The target is a CENP-V/GFA domain-containing protein: MIKGQCLCGAIQYEYLGEIEQSILCYCQHCKLAQGSVAGWNSPLDQSKFRIVQGIKYLKEYFHTEHKARVFCMECASPIYSYRKDLAGVIRLRLGTVTEGSIPAPTEEFFTEQKPDFLDIKK

The starting antibody Fv, numbered sequentially along each chain, is: VH: QVQLVQSGAEVKKPGSSVKVSCKASGYSFSRQFIHWVRQAPGQGLEWMGEILPGYGKTDYNQRFKGRVTITADESTSTAYMELSSLRSEDTAVYYCARYGESEFPGLDIWGQGTLVTVSS VL: DIVMTQTPLSLSVTPGQPASISCRSSQSIKRELGQILYHWYLQKPGQSPQLLIYEVSNRFSGVPDRFSGSGSGTDFTLKISRVEAEDVGVYYCMQDFSSPYTFGQGTKLEIK

A model of the two together, with the target as the first chain:
């Protein structure tokens, strides 16, 4: 079981499965949306994902007509994204996980936009 | 054992204020919302508001706007509800209730209730 | 505000007989991530309310299996397959999907 929350704790969630994919996305939209060097997410089976506290504090931002980024309206923590035209899947922001195992990144997207400093060798 | 224990009954005059306490034990007070719900004599349940004690985040039913203040003291694991400018129609039993653990959403543990009587 | 309307407001039931309580919301209680934030509470005489059914159909810990809940959208139902003396009290539906959270008016269950 995976558990997580937003920064202020108003939103708490559970996932009744395991994280199988650990994805880094270096596209500009992910970097802008998260204020970070990459987006870090996993596609999850929506039927196993539950908001166990604070559902009224979820706020959606529709990046396009069909894609929403969902965050805590009080503390701004991004929680997940989804597409209206792709039922049954949400993309969890893995940085919000507080309990459970997360695998090392299994996929990277838009690597041409990856900051050089992330590849610094020993 | 999870418990919510409330302060005793009060008799108040119109125009005054009341502050009801709700002491929590047996769980992580800071992580779960405490709600306040009232019940006038012979009437149903009415939600007044909530607080997340660890952050101090509150939300209020707008019909009480300006009259209800909900606070929490983490050091004593105690939530408070203060209702000001009391009227006779505020005569009710006031409950605190915890929003449940991750497996049991909803108000799973309730205080014993505090009767507040407003009369001239 | 979401108004919750219960029917009937009063029931008188012979022990061992079934009972059914309906609750209708003024707006659809939308499914969010497979969740419908719609609950049932029982207030026994002289007691605080107690959680009975959470998220439409899930029995809270210690609740007998003669209690069941169902519904979606605006229409929700609580059923008791065989009423027992300990089931007397007032039953409330409640939504915590949208602030302010609201309860139905209550349905008083009595034994005939």
């Amino acid at each position: 079981m995976i558990k997580g929350q937003c920064l202020c704790g108003a939103i708490q969630y559970e996932y009744l499965g395991e994280i199988e994919q650990s994805i880094l996305c270096y596209c500009q939209h992910c970097k802008l949306a998260q204020g970070s060097v990459a987006g870090w997410n996993s596609p999850l089976d929506q039927s196993k994902f539950r908001i166990v506290q604070g559902i009224k504090y979820l706020k959606e931002y529709f990046h396009t007509e069909h894609k929403a980024r969902v965050f805590c309206m009080e503390c701004a923590s991004p929680i997940y994204s989804y597409r209206k035209d792709l039922a049954g899947v949400i993309r969890l922001r893995l940085g919000t996980v507080t309990e459970g195992s997360i695998p090392a990144p299994t996929e990277e997207f838009f690597t041409e936009q990856k900051p050089d400093f992330l590849d610094i060798k020993k | 054992q999870v418990q919510l224990v409330q302060s005793g009954a009060e008799v108040k005059k119109p125009g005054s204020s009341v502050k009801v306490s709700c002491k929590a034990s047996g769980y992580s007070f800071s992580r779960q919302f405490i709600h306040w719900v009232r019940q006038a004599p012979g009437q149903g349940l009415e939600w007044m508001g909530e607080i997340l004690p660890g952050y101090g985040k509150t939300d209020y039913n707008q019909r009480f706007k300006g009259r209800v203040t909900i606070t929490a003291d983490e050091s004593t694991s105690t939530a408070y509800m203060e209702l000001s400018s009391l009227r006779s129609e505020d005569t009710a039993v006031y409950y605190c209730a915890r929003y449940g653990e991750s497996e049991f959403p909803g108000l799973d543990i309730w205080g014993q209730g505090t009767l507040v009587t407003v009369s001239s | 505000d979401i108004v919750m309307t219960q029917t009937p407001l009063s029931l008188s039931v012979t022990p061992g007989q079934p009972a059914s309580i309906s609750c209708r919301s003024s707006q659809s209680i939308k499914r969010e991530l497979g969740q419908i934030l719609y609950h049932w509470y029982l207030q026994k005489p002289g007691q605080s309310p107690q959680l009975l059914i959470y998220e439409v159909s899930n029995r809270f810990s210690g609740v007998p299996d003669r209690f069941s809940g169902s519904g979606s959208g605006t229409d929700f139902t609580l059923k008791i397959s065989r009423v027992e003396a300990e089931d007397v009290g007032v039953y409330y539906c409640m939504q915590d999907f949208s602030s302010p959270y609201t309860f139905g008016q209550g349905t008083k269950l009595e034994i005939k």

All structures and binding effects described here are predictions of a structural model and have not been verified by measurement.

With heavy-chain F33->R in place, predicted binding is far weaker than for the starting design, which remains the template. F33 lies against target A10, Q53 and Y57, whereas the variant cannot be placed reliably. A flexible, charged side chain probably suits this uncharged patch poorly.

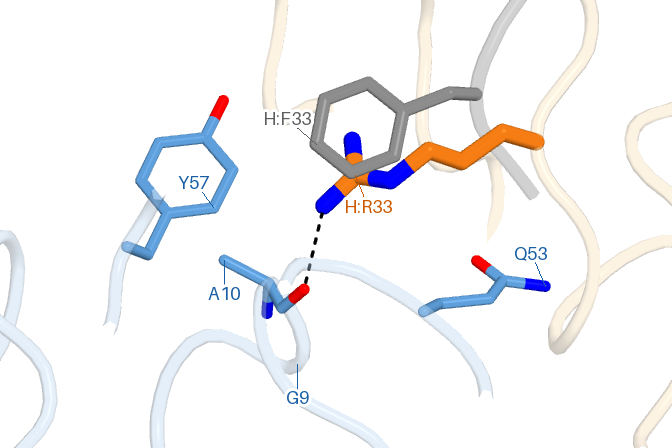
Heavy-chain F33->R near target G9, A10, Q53 and Y57, with the old side chain gray, the new one orange and target residues blue. Here and below, any dashes link polar atoms that lie close in one sampled model; the discussion ignores those that don't recur across predictions.

One would expect the heavy-chain L52->Y variant to bind far more weakly than the template. L52 rests on target G9 and A10, and no dependable binding geometry emerges with tyrosine. Such small residues let the target backbone come close, perhaps leaving too little room for a ring.

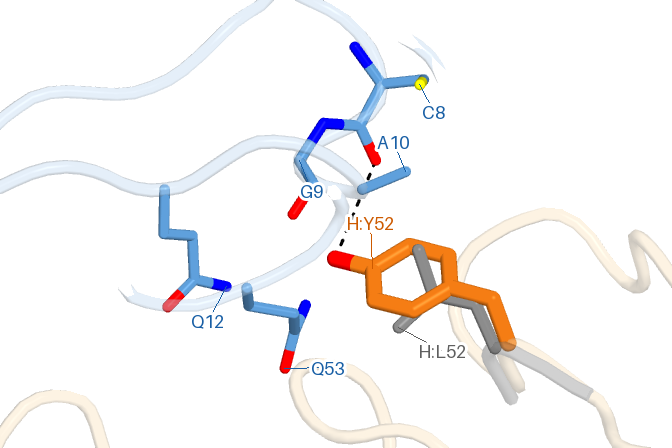
Heavy-chain L52->Y near target C8, G9, A10, Q12 and Q53.

Light-chain L37->F is predicted to improve binding, and this variant becomes the template. Leucine touches only target I55, while phenylalanine also reaches I51, plausibly covering more hydrophobic surface. Nearby, light-chain R31 gains contact with target I55 and a hydrogen bond to Y80, although light-chain E32 and L33 lose some packing.

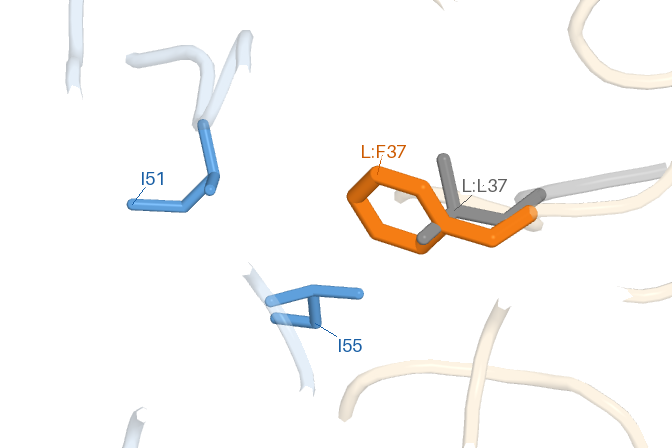
Light-chain L37->F beside target I51 and I55.

The form combining heavy-chain L52->D and P105->N with light-chain R31->V and L33->K is predicted to grip the target far less tightly, and its placement is uncertain. In the template, heavy-chain L52 meets target G9 and A10, and light-chain L33 meets target Q46 and Y80. Putting charges at both sites may be costly, as may losing the light-chain R31 hydrogen bond, but no single swap can be blamed.

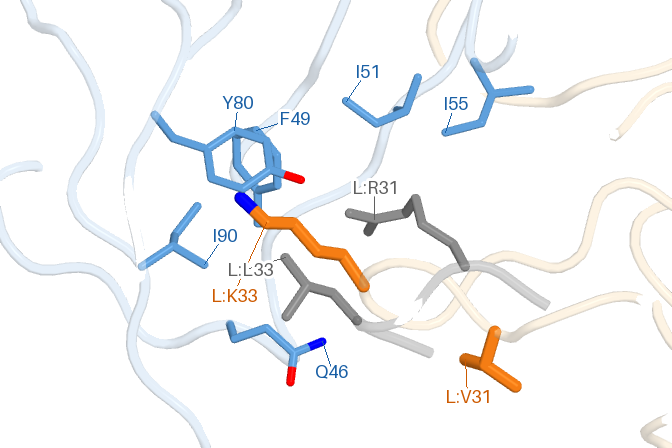
Light-chain L33->K and R31->V, laid onto the template's pose, near target Q46, F49, I51, I55 and Y80.

According to the structural model, heavy-chain K57->I leaves predicted binding essentially unaffected, so the template stays. Both side chains contact target Y57 and E74. Isoleucine gives up the salt bridge to E74 but adds packing against target C8, which may compensate.

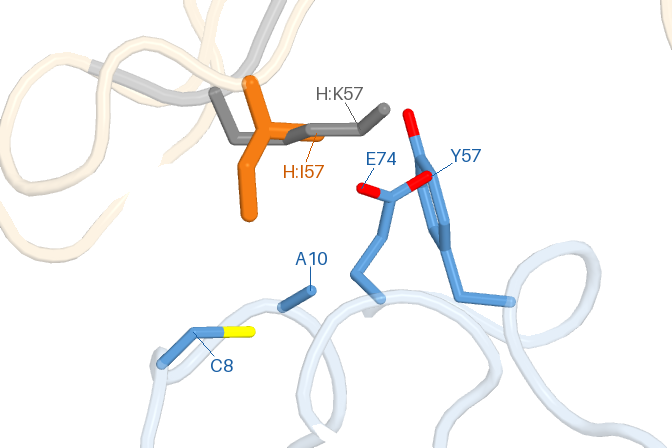
Heavy-chain K57->I near target C8, A10, Y57 and E74.

With light-chain F37->G in place, computed binding is weaker than for the template. Glycine makes no lasting contact where the ring covered target I51 and I55. Several heavy-chain contacts also shift, but the lost hydrophobic cover is the simplest explanation.

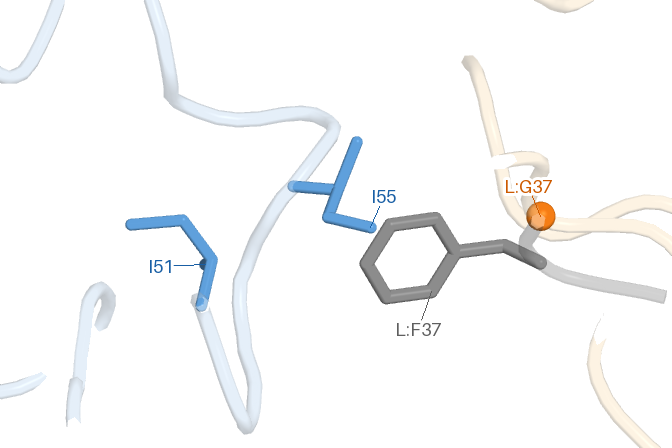
Light-chain F37->G beside target I51 and I55.

One would expect the variant with heavy-chain R31->Q and P105->W plus light-chain F97->Y and S99->D to bind more weakly than the template. Heavy-chain Q31 keeps the backbone hydrogen bonds to target Q12 and Q53 but loses arginine's side-chain bonds to Q5 and Q12. The tryptophan adds packing against target R50 and V52, the tyrosine still meets I55, and the aspartate forms a salt bridge with K56. The lost hydrogen bonds may outweigh these gains, though the swaps are not tested separately.

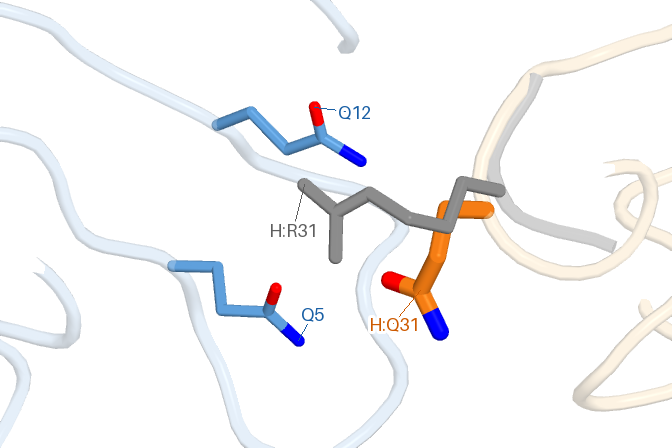
Heavy-chain R31->Q beside target Q5 and Q12.

Light-chain F37->I is predicted to impair binding. Isoleucine retains target I55 but misses I51, and the hydrogen bonds from light-chain R31 and E32 to target Y80 and Y82 disappear. In this template, hydrophobicity without the ring's reach seems insufficient.

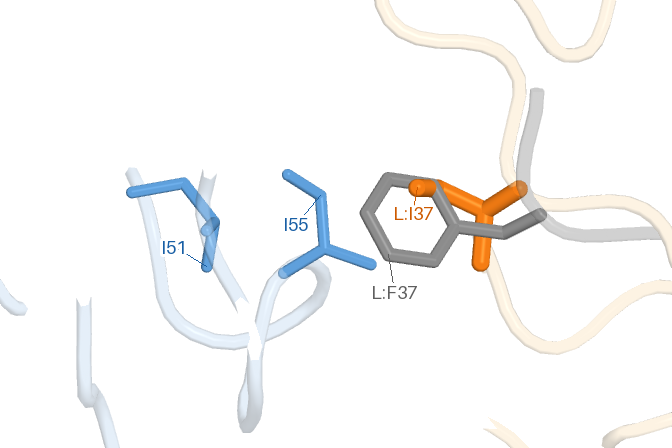
Light-chain F37->I beside target I51 and I55.

The form carrying heavy-chain R31->H, F33->H and L52->Q with light-chain E32->Y is expected to grip the target far less tightly, and the template is kept. The light-chain swap removes a like charge near target E60, but the others replace a hydrogen-bonding arginine and make both hydrophobic residues around target A10 more polar. That polarity may be unfavorable, although without a trustworthy structure the cause is unresolved.

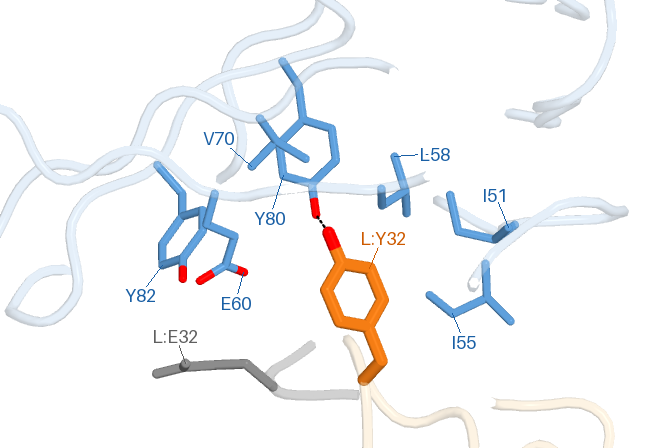
Light-chain E32->Y near target I55, E60, Y80 and Y82.

According to the structural model, heavy-chain E103->P increases predicted binding, and the swap is carried forward. Glutamate only grazes target E14 and R50, whereas the proline variant makes a backbone hydrogen bond to R50. Proline may stiffen CDR-H3 in a useful shape while removing a negative charge near target E14. Elsewhere, heavy-chain Q32 gains a hydrogen bond to target Q53, and light-chain L33 regains target F49 and I51, while CDR-L1 loses hydrogen bonds to target Q46, Y80 and Y82.

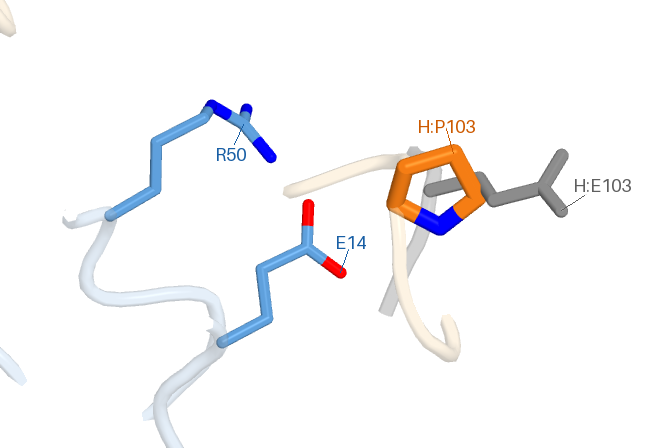
Heavy-chain E103->P beside target E14 and R50.

With heavy-chain K57->I and Y99->F and light-chain R31->S and D96->M in place, predicted binding is stronger than for the template, and all four swaps are retained. Heavy-chain I57 again trades its salt bridge for contact with target C8, and heavy-chain F99 meets target Q53 as tyrosine did. Light-chain S31 touches target I55, where arginine no longer held a steady contact, and light-chain M96, like aspartate, only brushes it. Less charge around this hydrophobic residue may help. No swap can be credited individually, and heavy-chain K57->I alone was neutral in an earlier template.

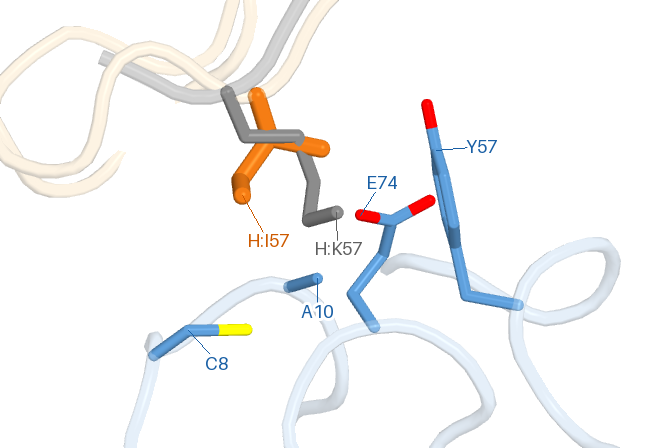
Heavy-chain K57->I amid target C8, A10, Y57 and E74.

One would expect the light-chain S31->A variant to bind about as tightly as the template, which keeps its serine. Both residues contact target I55, suggesting that the hydroxyl contributes little. Light-chain L33 loses touch with target I51 at no evident cost.

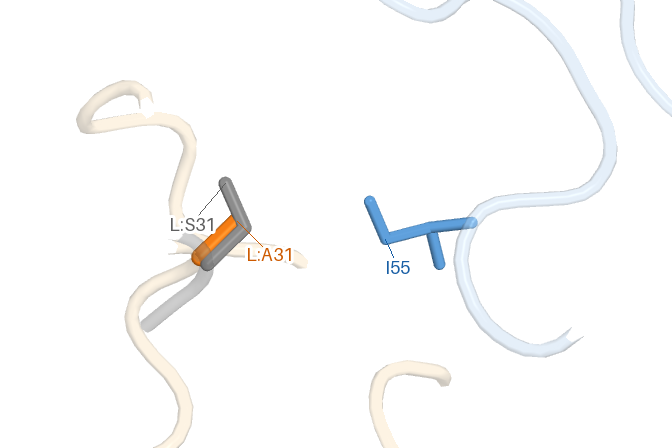
Light-chain S31->A beside target I55.

Light-chain F37->L is predicted to make no appreciable difference to binding, and phenylalanine stays. In the present template the ring contacts only target I55, which leucine also reaches, and light-chain Q35 gains contact with that residue in the variant. The earlier advantage of phenylalanine may therefore have depended on surroundings that let it reach target I51.

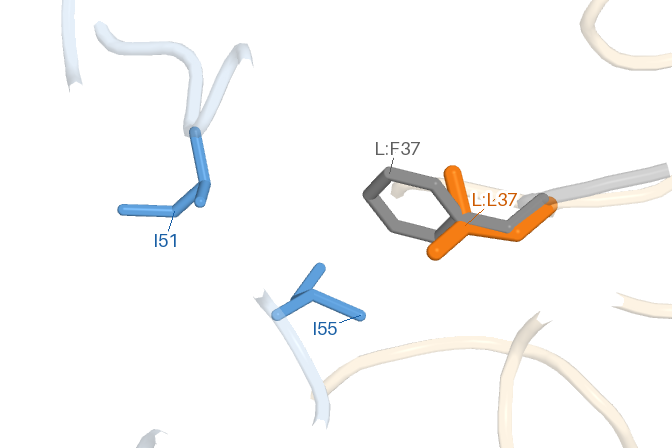
Light-chain F37->L beside target I51 and I55.

The heavy-chain S102->Y form is predicted to grip the target less tightly and is not retained. Serine donates a hydrogen bond to target E14 and sits against V52. Tyrosine loses both interactions and instead leans on target K3 and E14, apparently a poor exchange for a compact polar contact.

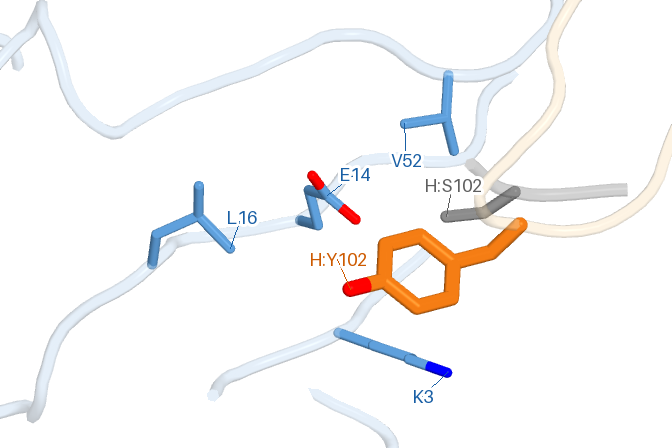
Heavy-chain S102->Y near target K3, E14, L16 and V52.

The best design overall carries heavy-chain K57->I, Y99->F and E103->P and light-chain R31->S, L37->F and D96->M, and is predicted to bind far better than the starting design.

Its sequence is: VH: QVQLVQSGAEVKKPGSSVKVSCKASGYSFSRQFIHWVRQAPGQGLEWMGEILPGYGITDYNQRFKGRVTITADESTSTAYMELSSLRSEDTAVYYCARFGESPFPGLDIWGQGTLVTVSS VL: DIVMTQTPLSLSVTPGQPASISCRSSQSIKSELGQIFYHWYLQKPGQSPQLLIYEVSNRFSGVPDRFSGSGSGTDFTLKISRVEAEDVGVYYCMQMFSSPYTFGQGTKLEIK

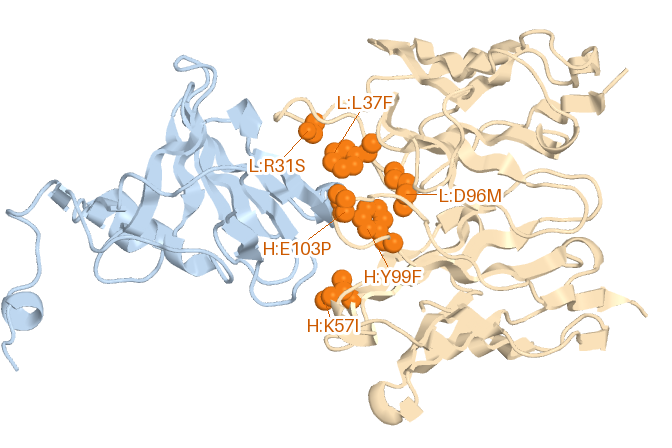
The final complex, with the target pale blue, the binder pale orange and side chains that differ from the start as orange spheres.

For this target, the predictions favor hydrophobic side chains of matched size around target G9, A10 and Y57, namely phenylalanine at heavy-chain 33 and leucine at heavy-chain 52. They also favor hydrophobic cover of target I51 and I55, supplied by light-chain L33, F97 and position 37, where phenylalanine and leucine serve about equally in the final setting. Serine or alanine suffices at light-chain 31. In heavy-chain CDR-H3, the preference is for a small hydrogen-bond donor at 102, facing target E14, and for proline at 103.

Polar contacts complete the modelled interface. Heavy-chain R31 hydrogen-bonds to target Q5, Q12 and Q53 and appears worth keeping, although it is changed only alongside other residues. Heavy-chain E50 and D59 pair with target K56, and light-chain E55 with target R50, but none of these acids is varied. Heavy-chain 57 accepts either lysine or isoleucine. The predictions disfavor arginine at heavy-chain 33, tyrosine at heavy-chain 52 or 102, and glycine or isoleucine at light-chain 37. Less directly, the combined variants argue against making the hydrophobic contact residues charged or polar.